Q: The target is an uncharacterized 12.4 kDa protein from the nrdA-td intergenic region of phage T4.

Its sequence: MTNYSSVGRLCRVVNKYKSDFDVNIHRGTFWGNYVGKDAGSREAAIELFKKDFIRRIKSGEITKAHLEPLRGMRLGCTCKPKPCHGDIIAHIVNRLFKDDFQVEDLCN

The starting minibinder, 84 residues long: QRLTPREARERRLLLRNARAILRFFERPSRRVQSAETLRNRALYARRIVRAAAPSVRPSLDRILQEVERAFRGARRRHERRAAQ

Predicted complex (target, then binder):
């Protein structure tokens, strides 16, 4: 059972024009949504990203060393409050490192 | 020391992420950043090195030293600005 009740302890997406942020996730960075560039809708772009992101994790193109550093970080995008590919990244990070994230946050 | 193909990919990608953090500290954005943001970006760089495979980690030590130095400079500038 997760102990998380605070948004500040989880990896999450913020609007970079309305909030401070820790990690840029736009195209031009490692975290960009390149496969969704020409999708016909926001939802289609996110779904393409999700499938590709999971594939890259399973193949080892994206490793624990890439994902663990994102624990508790604010991912900066321009989309919020609308959904974006950063939600997929944050969800996966929070699920994969849940126990480690809780321990590390308590020590901060 | 010779890296496997997987380790070499990891090294390249982690260096790219660490260099982006260094650029942030060397070229601050038009938006004034909080002390928390400066600390979190430095923390991200430290975590990149800590999470790296032991065989990859030595490749990242130099860039981490540069990031830490740049972070301290950015932190001092922030402290002076906040005092005004």

What is the site like?

A: It is mostly loops, including the target's Asp20, Asp22, Phe30 and Trp31, beside a helical stretch carrying its His66, Pro69 and Leu70. All structures and outcomes here are computed, and none has been measured. Residues belong to the binder unless marked as the target's.

Q: Is Asn17→Ser + Leu43→Trp + Ala51→Val bad news for binding?

A: No, the prediction is good news, and this variant becomes the incumbent, the best design so far. The pose shifts. On helix 2, Trp43 keeps target Met73 and adds target Asn3, while Val51 reaches target His66 as well as Ala65. On helix 1, position 17 grazes target Thr29 instead of Phe30. No single change can take the credit from this comparison.

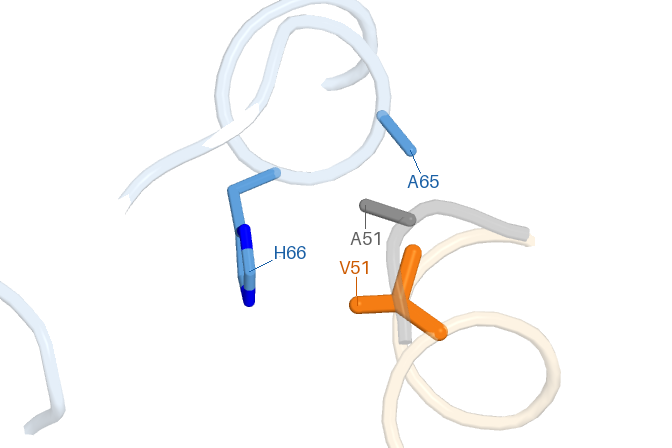
Ala51→Val, with the old binder laid onto the new pose, the old side chain gray, the new one orange, and target Ala65 and His66 blue. Throughout, dashed lines are the polar contacts of just the one model drawn; some don't hold up in repeat predictions, and the text doesn't count them.

Q: Is the Trp43→Leu + Val51→Ala variant worse at binding than the incumbent?

A: No, it is predicted to be slightly better, and it takes over. Leu43 rests on target Met73 alone, Ala51 now meets target Pro69, and Arg47 regains hydrogen bonds to the backbone of target Pro69 and Arg71. Only Asn17→Ser separates this design from the start, so the gain does not need the two bulkier side chains.

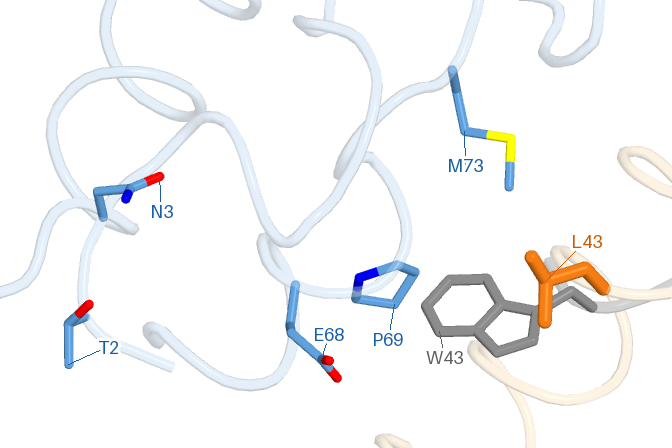
Trp43→Leu near target Asn3, Pro69 and Met73.

Q: Would swapping the incumbent for the Arg62→Gln variant improve our hit?

A: No, it is computed to be a lateral move, so the incumbent stays. Position 62 is on helix 3, and neither side chain makes lasting contact with the target.

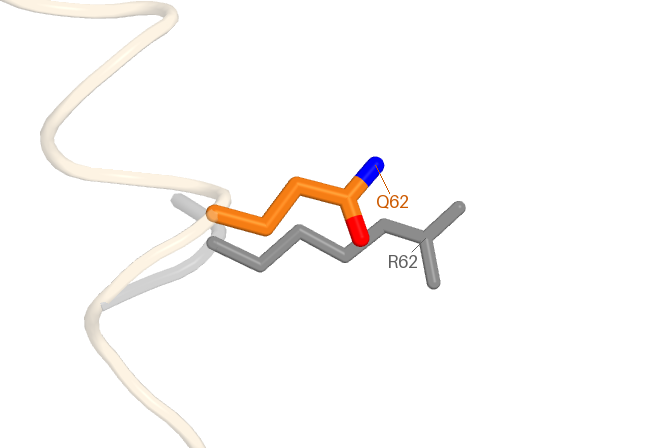
Arg62→Gln, with no target residue close enough to draw.

Q: If Leu13→Ala + Arg50→Glu went in, would the complex be more or less stable?

A: Less stable, by prediction, so both are dropped. Leu13 lies against target Thr29 and Phe30, whereas alanine only brushes the ring. Lost hydrophobic packing is a plausible cause, though the charge reversal at position 50, which has no steady contact either way, may contribute.

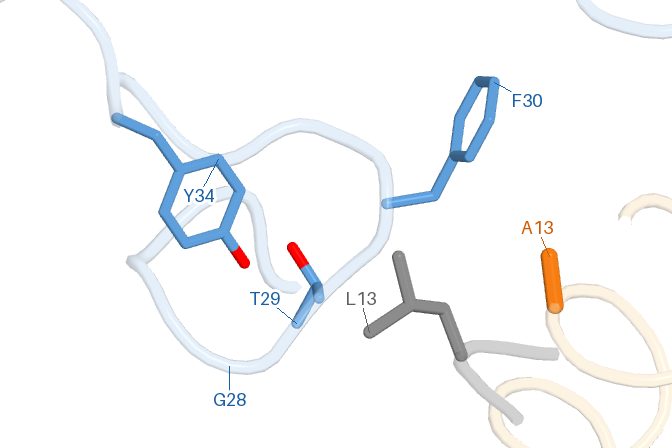
Leu13→Ala beside target Gly28, Thr29, Phe30 and Tyr34.

Q: Is Ser34→Thr bad news for binding?

A: Neither good nor bad in the model, and serine stays. Both residues hydrogen-bond from the binder's loop to target Asp20, so a small hydroxyl side chain seems to serve in either form.

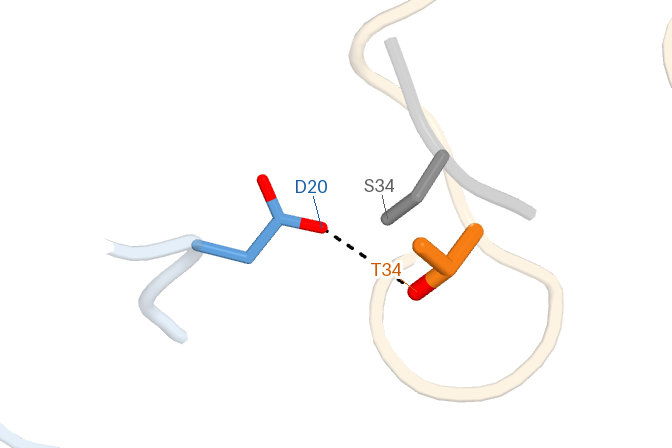
Ser34→Thr beside target Asp20.

Q: Does the Ser29→Arg + Asp61→Leu + Arg69→Gly variant bind worse than the incumbent?

A: No, they are predicted to be comparable, and the incumbent remains. Loop position 29 and helix 3 positions 61 and 69 have no steady target partner before or after, which may be why such different chemistry matters so little.

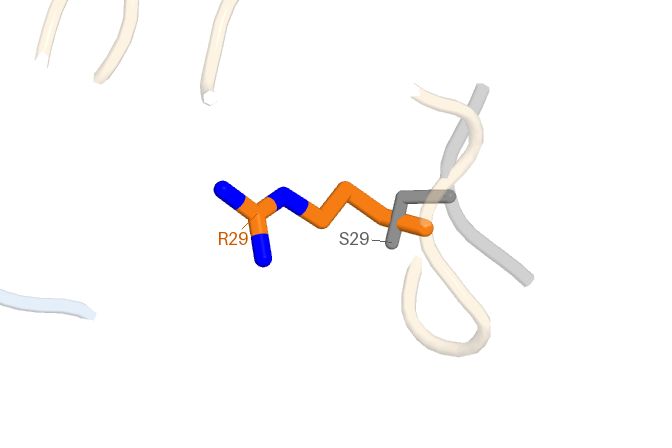
Ser29→Arg, with no target residue near enough to show.

Q: Would moving to the Leu13→Gln + Arg47→Lys variant improve our hit?

A: No, it is a large predicted setback and is discarded. Gln13 keeps target Phe30 but loses target Thr29. Lys47 still lies on target Pro69, without arginine's backbone hydrogen bonds. Elsewhere, Glu10 loses its hydrogen bond to target His66. A looser helix 1 could be responsible, but the two changes are not separated here.

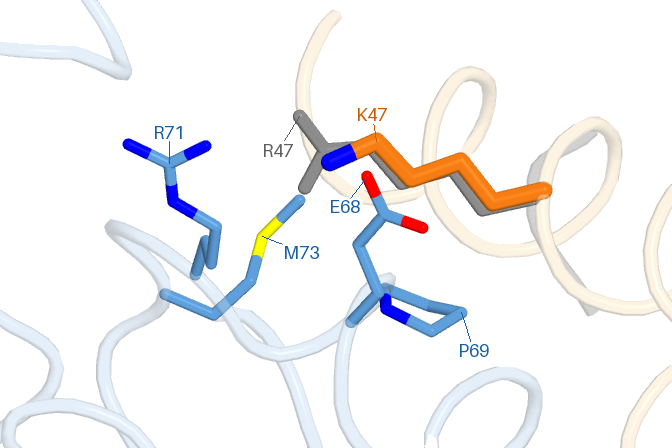
Arg47→Lys near target Glu68, Pro69, Arg71 and Met73.

Q: With Arg41→Ile + Arg47→Met, would the complex be more or less stable?

A: Far less stable, as computed, and neither is kept. The model cannot place this binder reliably, so its new contacts are unknown. Arg41 ordinarily leans on target Phe21 and Asp22 and hydrogen-bonds to the former's backbone, while Arg47 also bonds to target backbone. Neither replacement side chain can donate such bonds, though which change matters is unresolved.

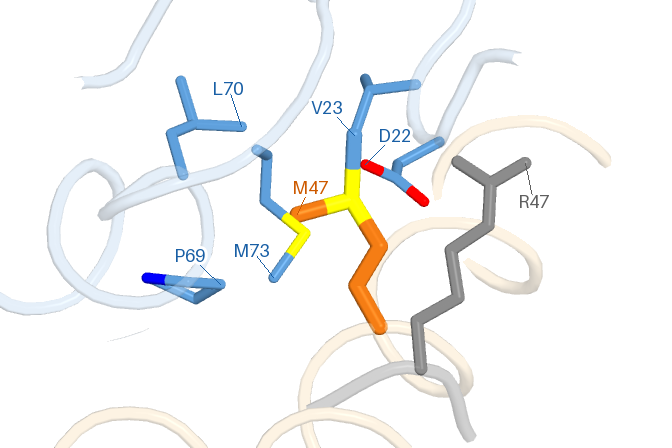
Arg47→Met, with the old binder laid onto the new pose, near target Asp22, Val23, Pro69, Leu70 and Met73.

Q: Is Arg11→Lys + Ile48→Met bad news for binding?

A: No, predicted binding is about level, so the incumbent holds. Position 11 has no steady contact with either residue. Ile48 sits against target Pro69 and methionine only skims it, suggesting that this contact is dispensable.

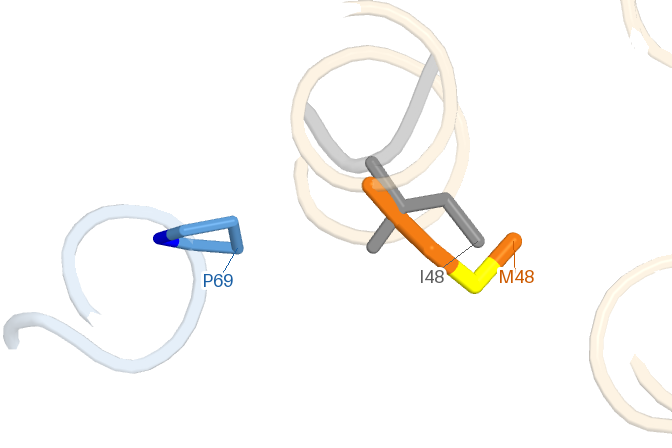
Ile48→Met beside target Pro69.

Q: Is the Ser34→Val + Asn40→Arg variant worse at binding than the incumbent?

A: Yes, far worse by prediction, and it is set aside. No dependable pose emerges. In the incumbent, Ser34 hydrogen-bonds to target Asp20, and Asn40 bonds to target Asp22 while nestling against target Met73. Valine lacks the hydroxyl, and arginine may be too long despite its complementary charge. Either could be at fault.

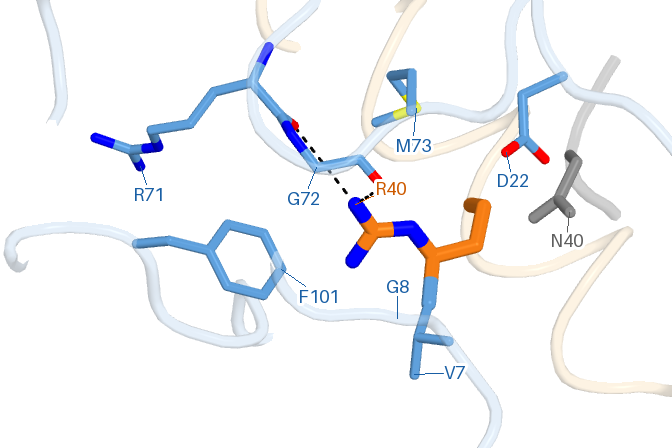
Asn40→Arg among target residues including Val7, Asp22, Arg71 and Met73.

Q: Would swapping in the Leu13→Arg + Ala45→Leu variant improve our hit?

A: No, the model calls it a sideways step, and it is not adopted. Arg13 keeps leucine's contacts with target Thr29 and Phe30, adds target Gly28 and Tyr34, and hydrogen-bonds to that tyrosine. Its long aliphatic stem may stand in for leucine. Position 45 stays off the interface, and Arg31 loses its salt bridge to target Asp20, perhaps offsetting the gains.

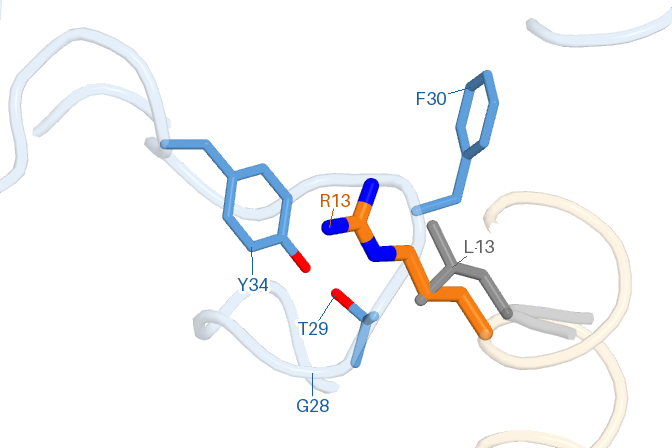
Leu13→Arg beside target Gly28, Thr29, Phe30 and Tyr34.

Q: If Ala51→Ile went in, would the complex be more or less stable?

A: Less stable in the prediction, so alanine stays. Alanine touches target Pro69, and isoleucine adds target Ala65 and His66, but the salt bridge from Arg31 to target Asp20 disappears. A branched side chain here may nudge the binder out of position, which also fits the slight gain when Val51 is reverted along with Trp43.

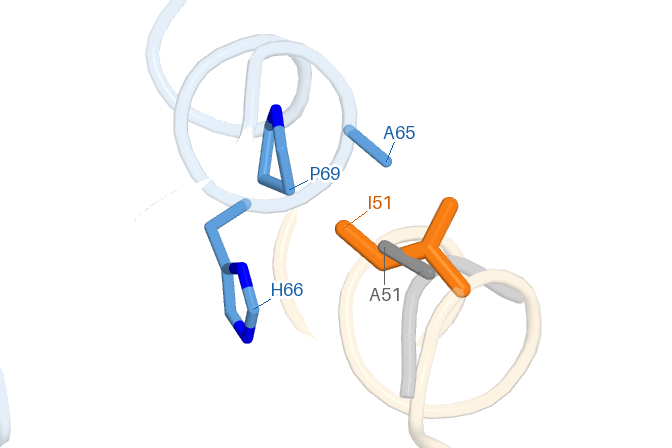
Ala51→Ile beside target Ala65, His66 and Pro69.

Q: Is Glu10→Asn + Glu36→Leu bad news for binding?

A: Yes, very bad news for predicted binding, and both glutamates stay. Position 10 trades its hydrogen bond to target His66 for one to target Glu61, plus contact with target Phe30. Position 36, on helix 2, trades a salt bridge to target Arg9 for packing against target Tyr4 and Val7. The new contacts apparently cannot replace one or both of the old ones.

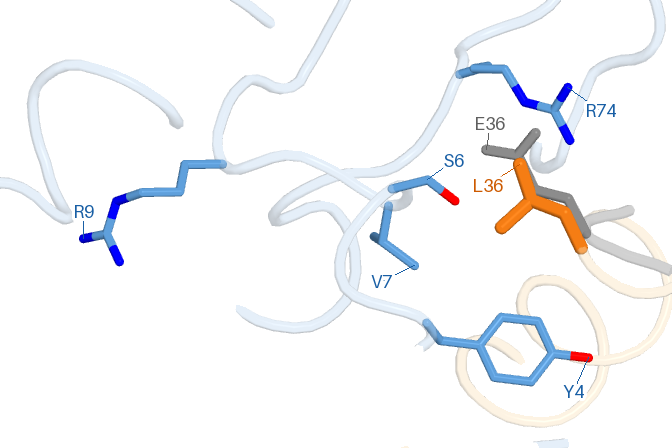
Glu36→Leu near target Tyr4, Val7, Arg9 and Arg74.

Q: Does the Phe24→Arg + Ala45→Leu + Ala70→Asn variant bind worse than the incumbent?

A: Yes, it is expected to be far worse and goes no further. The contacts do not explain this well: none of the original residues steadily meets the target, and among the replacements only Arg24, on helix 1, grazes target Phe21. Disturbed packing between the binder's own helices is one possibility.

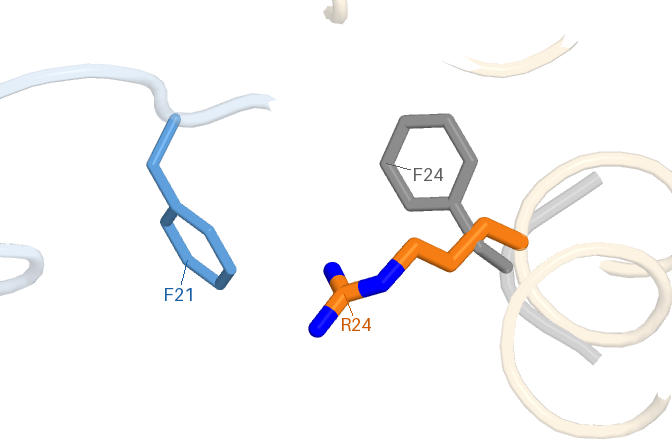
Phe24→Arg beside target Phe21.

Q: Would swapping the incumbent for the Arg47→Leu variant improve our hit?

A: Yes, it is a slight predicted improvement and becomes the incumbent. Leucine gives up the backbone hydrogen bonds to target Pro69 and Arg71 but still covers the proline, so nonpolar contact seems sufficient. That points suspicion toward the accompanying changes in the Lys47 and Met47 variants, without proving it.

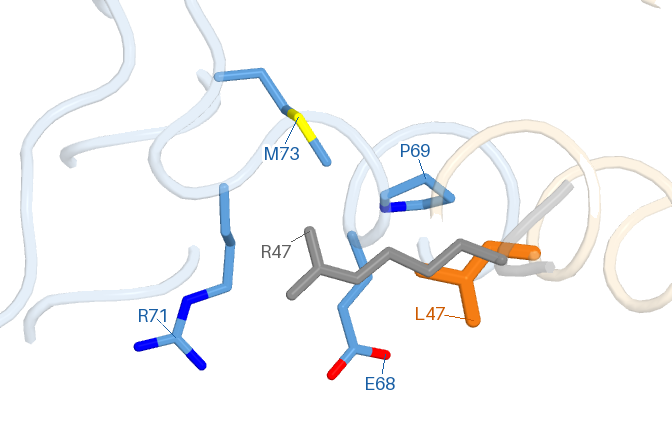
Arg47→Leu near target Glu68, Pro69, Arg71 and Met73.

Q: With Ser17→Glu + Arg69→Gly, would the complex be more or less stable?

A: Slightly more stable, as modelled, and both are carried forward. Glu17 settles against target Thr29, which serine hardly reaches, and Ile48 gains contact with target His66. Position 69 remains off the interface. Glutamate's extra reach may help, although it is not tested alone.

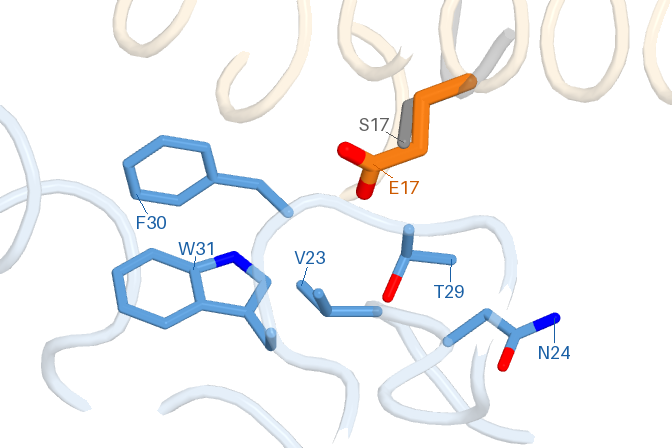
Ser17→Glu near target Asn24, Thr29, Phe30 and Trp31.

Q: Is Ser34→His bad news for binding?

A: Yes, predicted binding is far worse, so serine stays. In this incumbent Ser34 only brushes target Asp20, whereas histidine presses against it and forms a hydrogen bond. On helix 1, however, Arg9 loses target Tyr34 and Glu10 loses its bond to target His66. The larger ring may win its local contact at the expense of the overall fit.

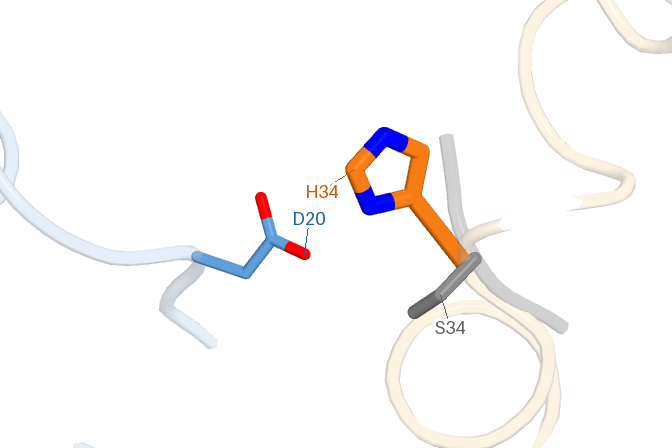
Ser34→His beside target Asp20.

Q: Which design comes out best overall?

A: The one carrying Asn17→Glu + Arg47→Leu + Arg69→Gly relative to the start. It is predicted to bind far better than the starting design, with a confidently modelled interface.

Its sequence: QRLTPREARERRLLLREARAILRFFERPSRRVQSAETLRNRALYARLIVRAAAPSVRPSLDRILQEVEGAFRGARRRHERRAAQ

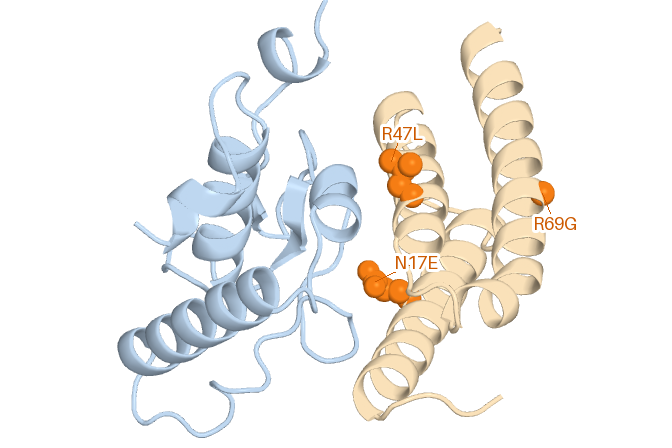
The final complex, with the target pale blue, the binder pale orange, and side chains that differ from the start as orange spheres.

Q: What does this target want from a binder?

A: The predictions favor two nonpolar patches supported by polar contacts. On helix 1, Leu13 and Leu14 cover target Phe30, with Glu17 against target Thr29. Position 13 seems to prefer a substantial aliphatic portion. On helix 2, Leu47 covers target Pro69, and Tyr44, never varied, lies against target Val23, Pro69 and Leu70 while hydrogen-bonding to target Trp31.

The favored polar pairs, binder residue first, are Glu10 with His66, Arg31 with Asp20, Glu36 with Arg9, Thr37 with Arg74, Asn40 with Asp22, and Arg41 with the Phe21 backbone, though none is tested alone.

The predictions also favor serine or threonine at 34 and alanine at 51. They argue against adding bulk at those two positions, trading away the polar pairs, or assuming that residues off the interface are always free to change.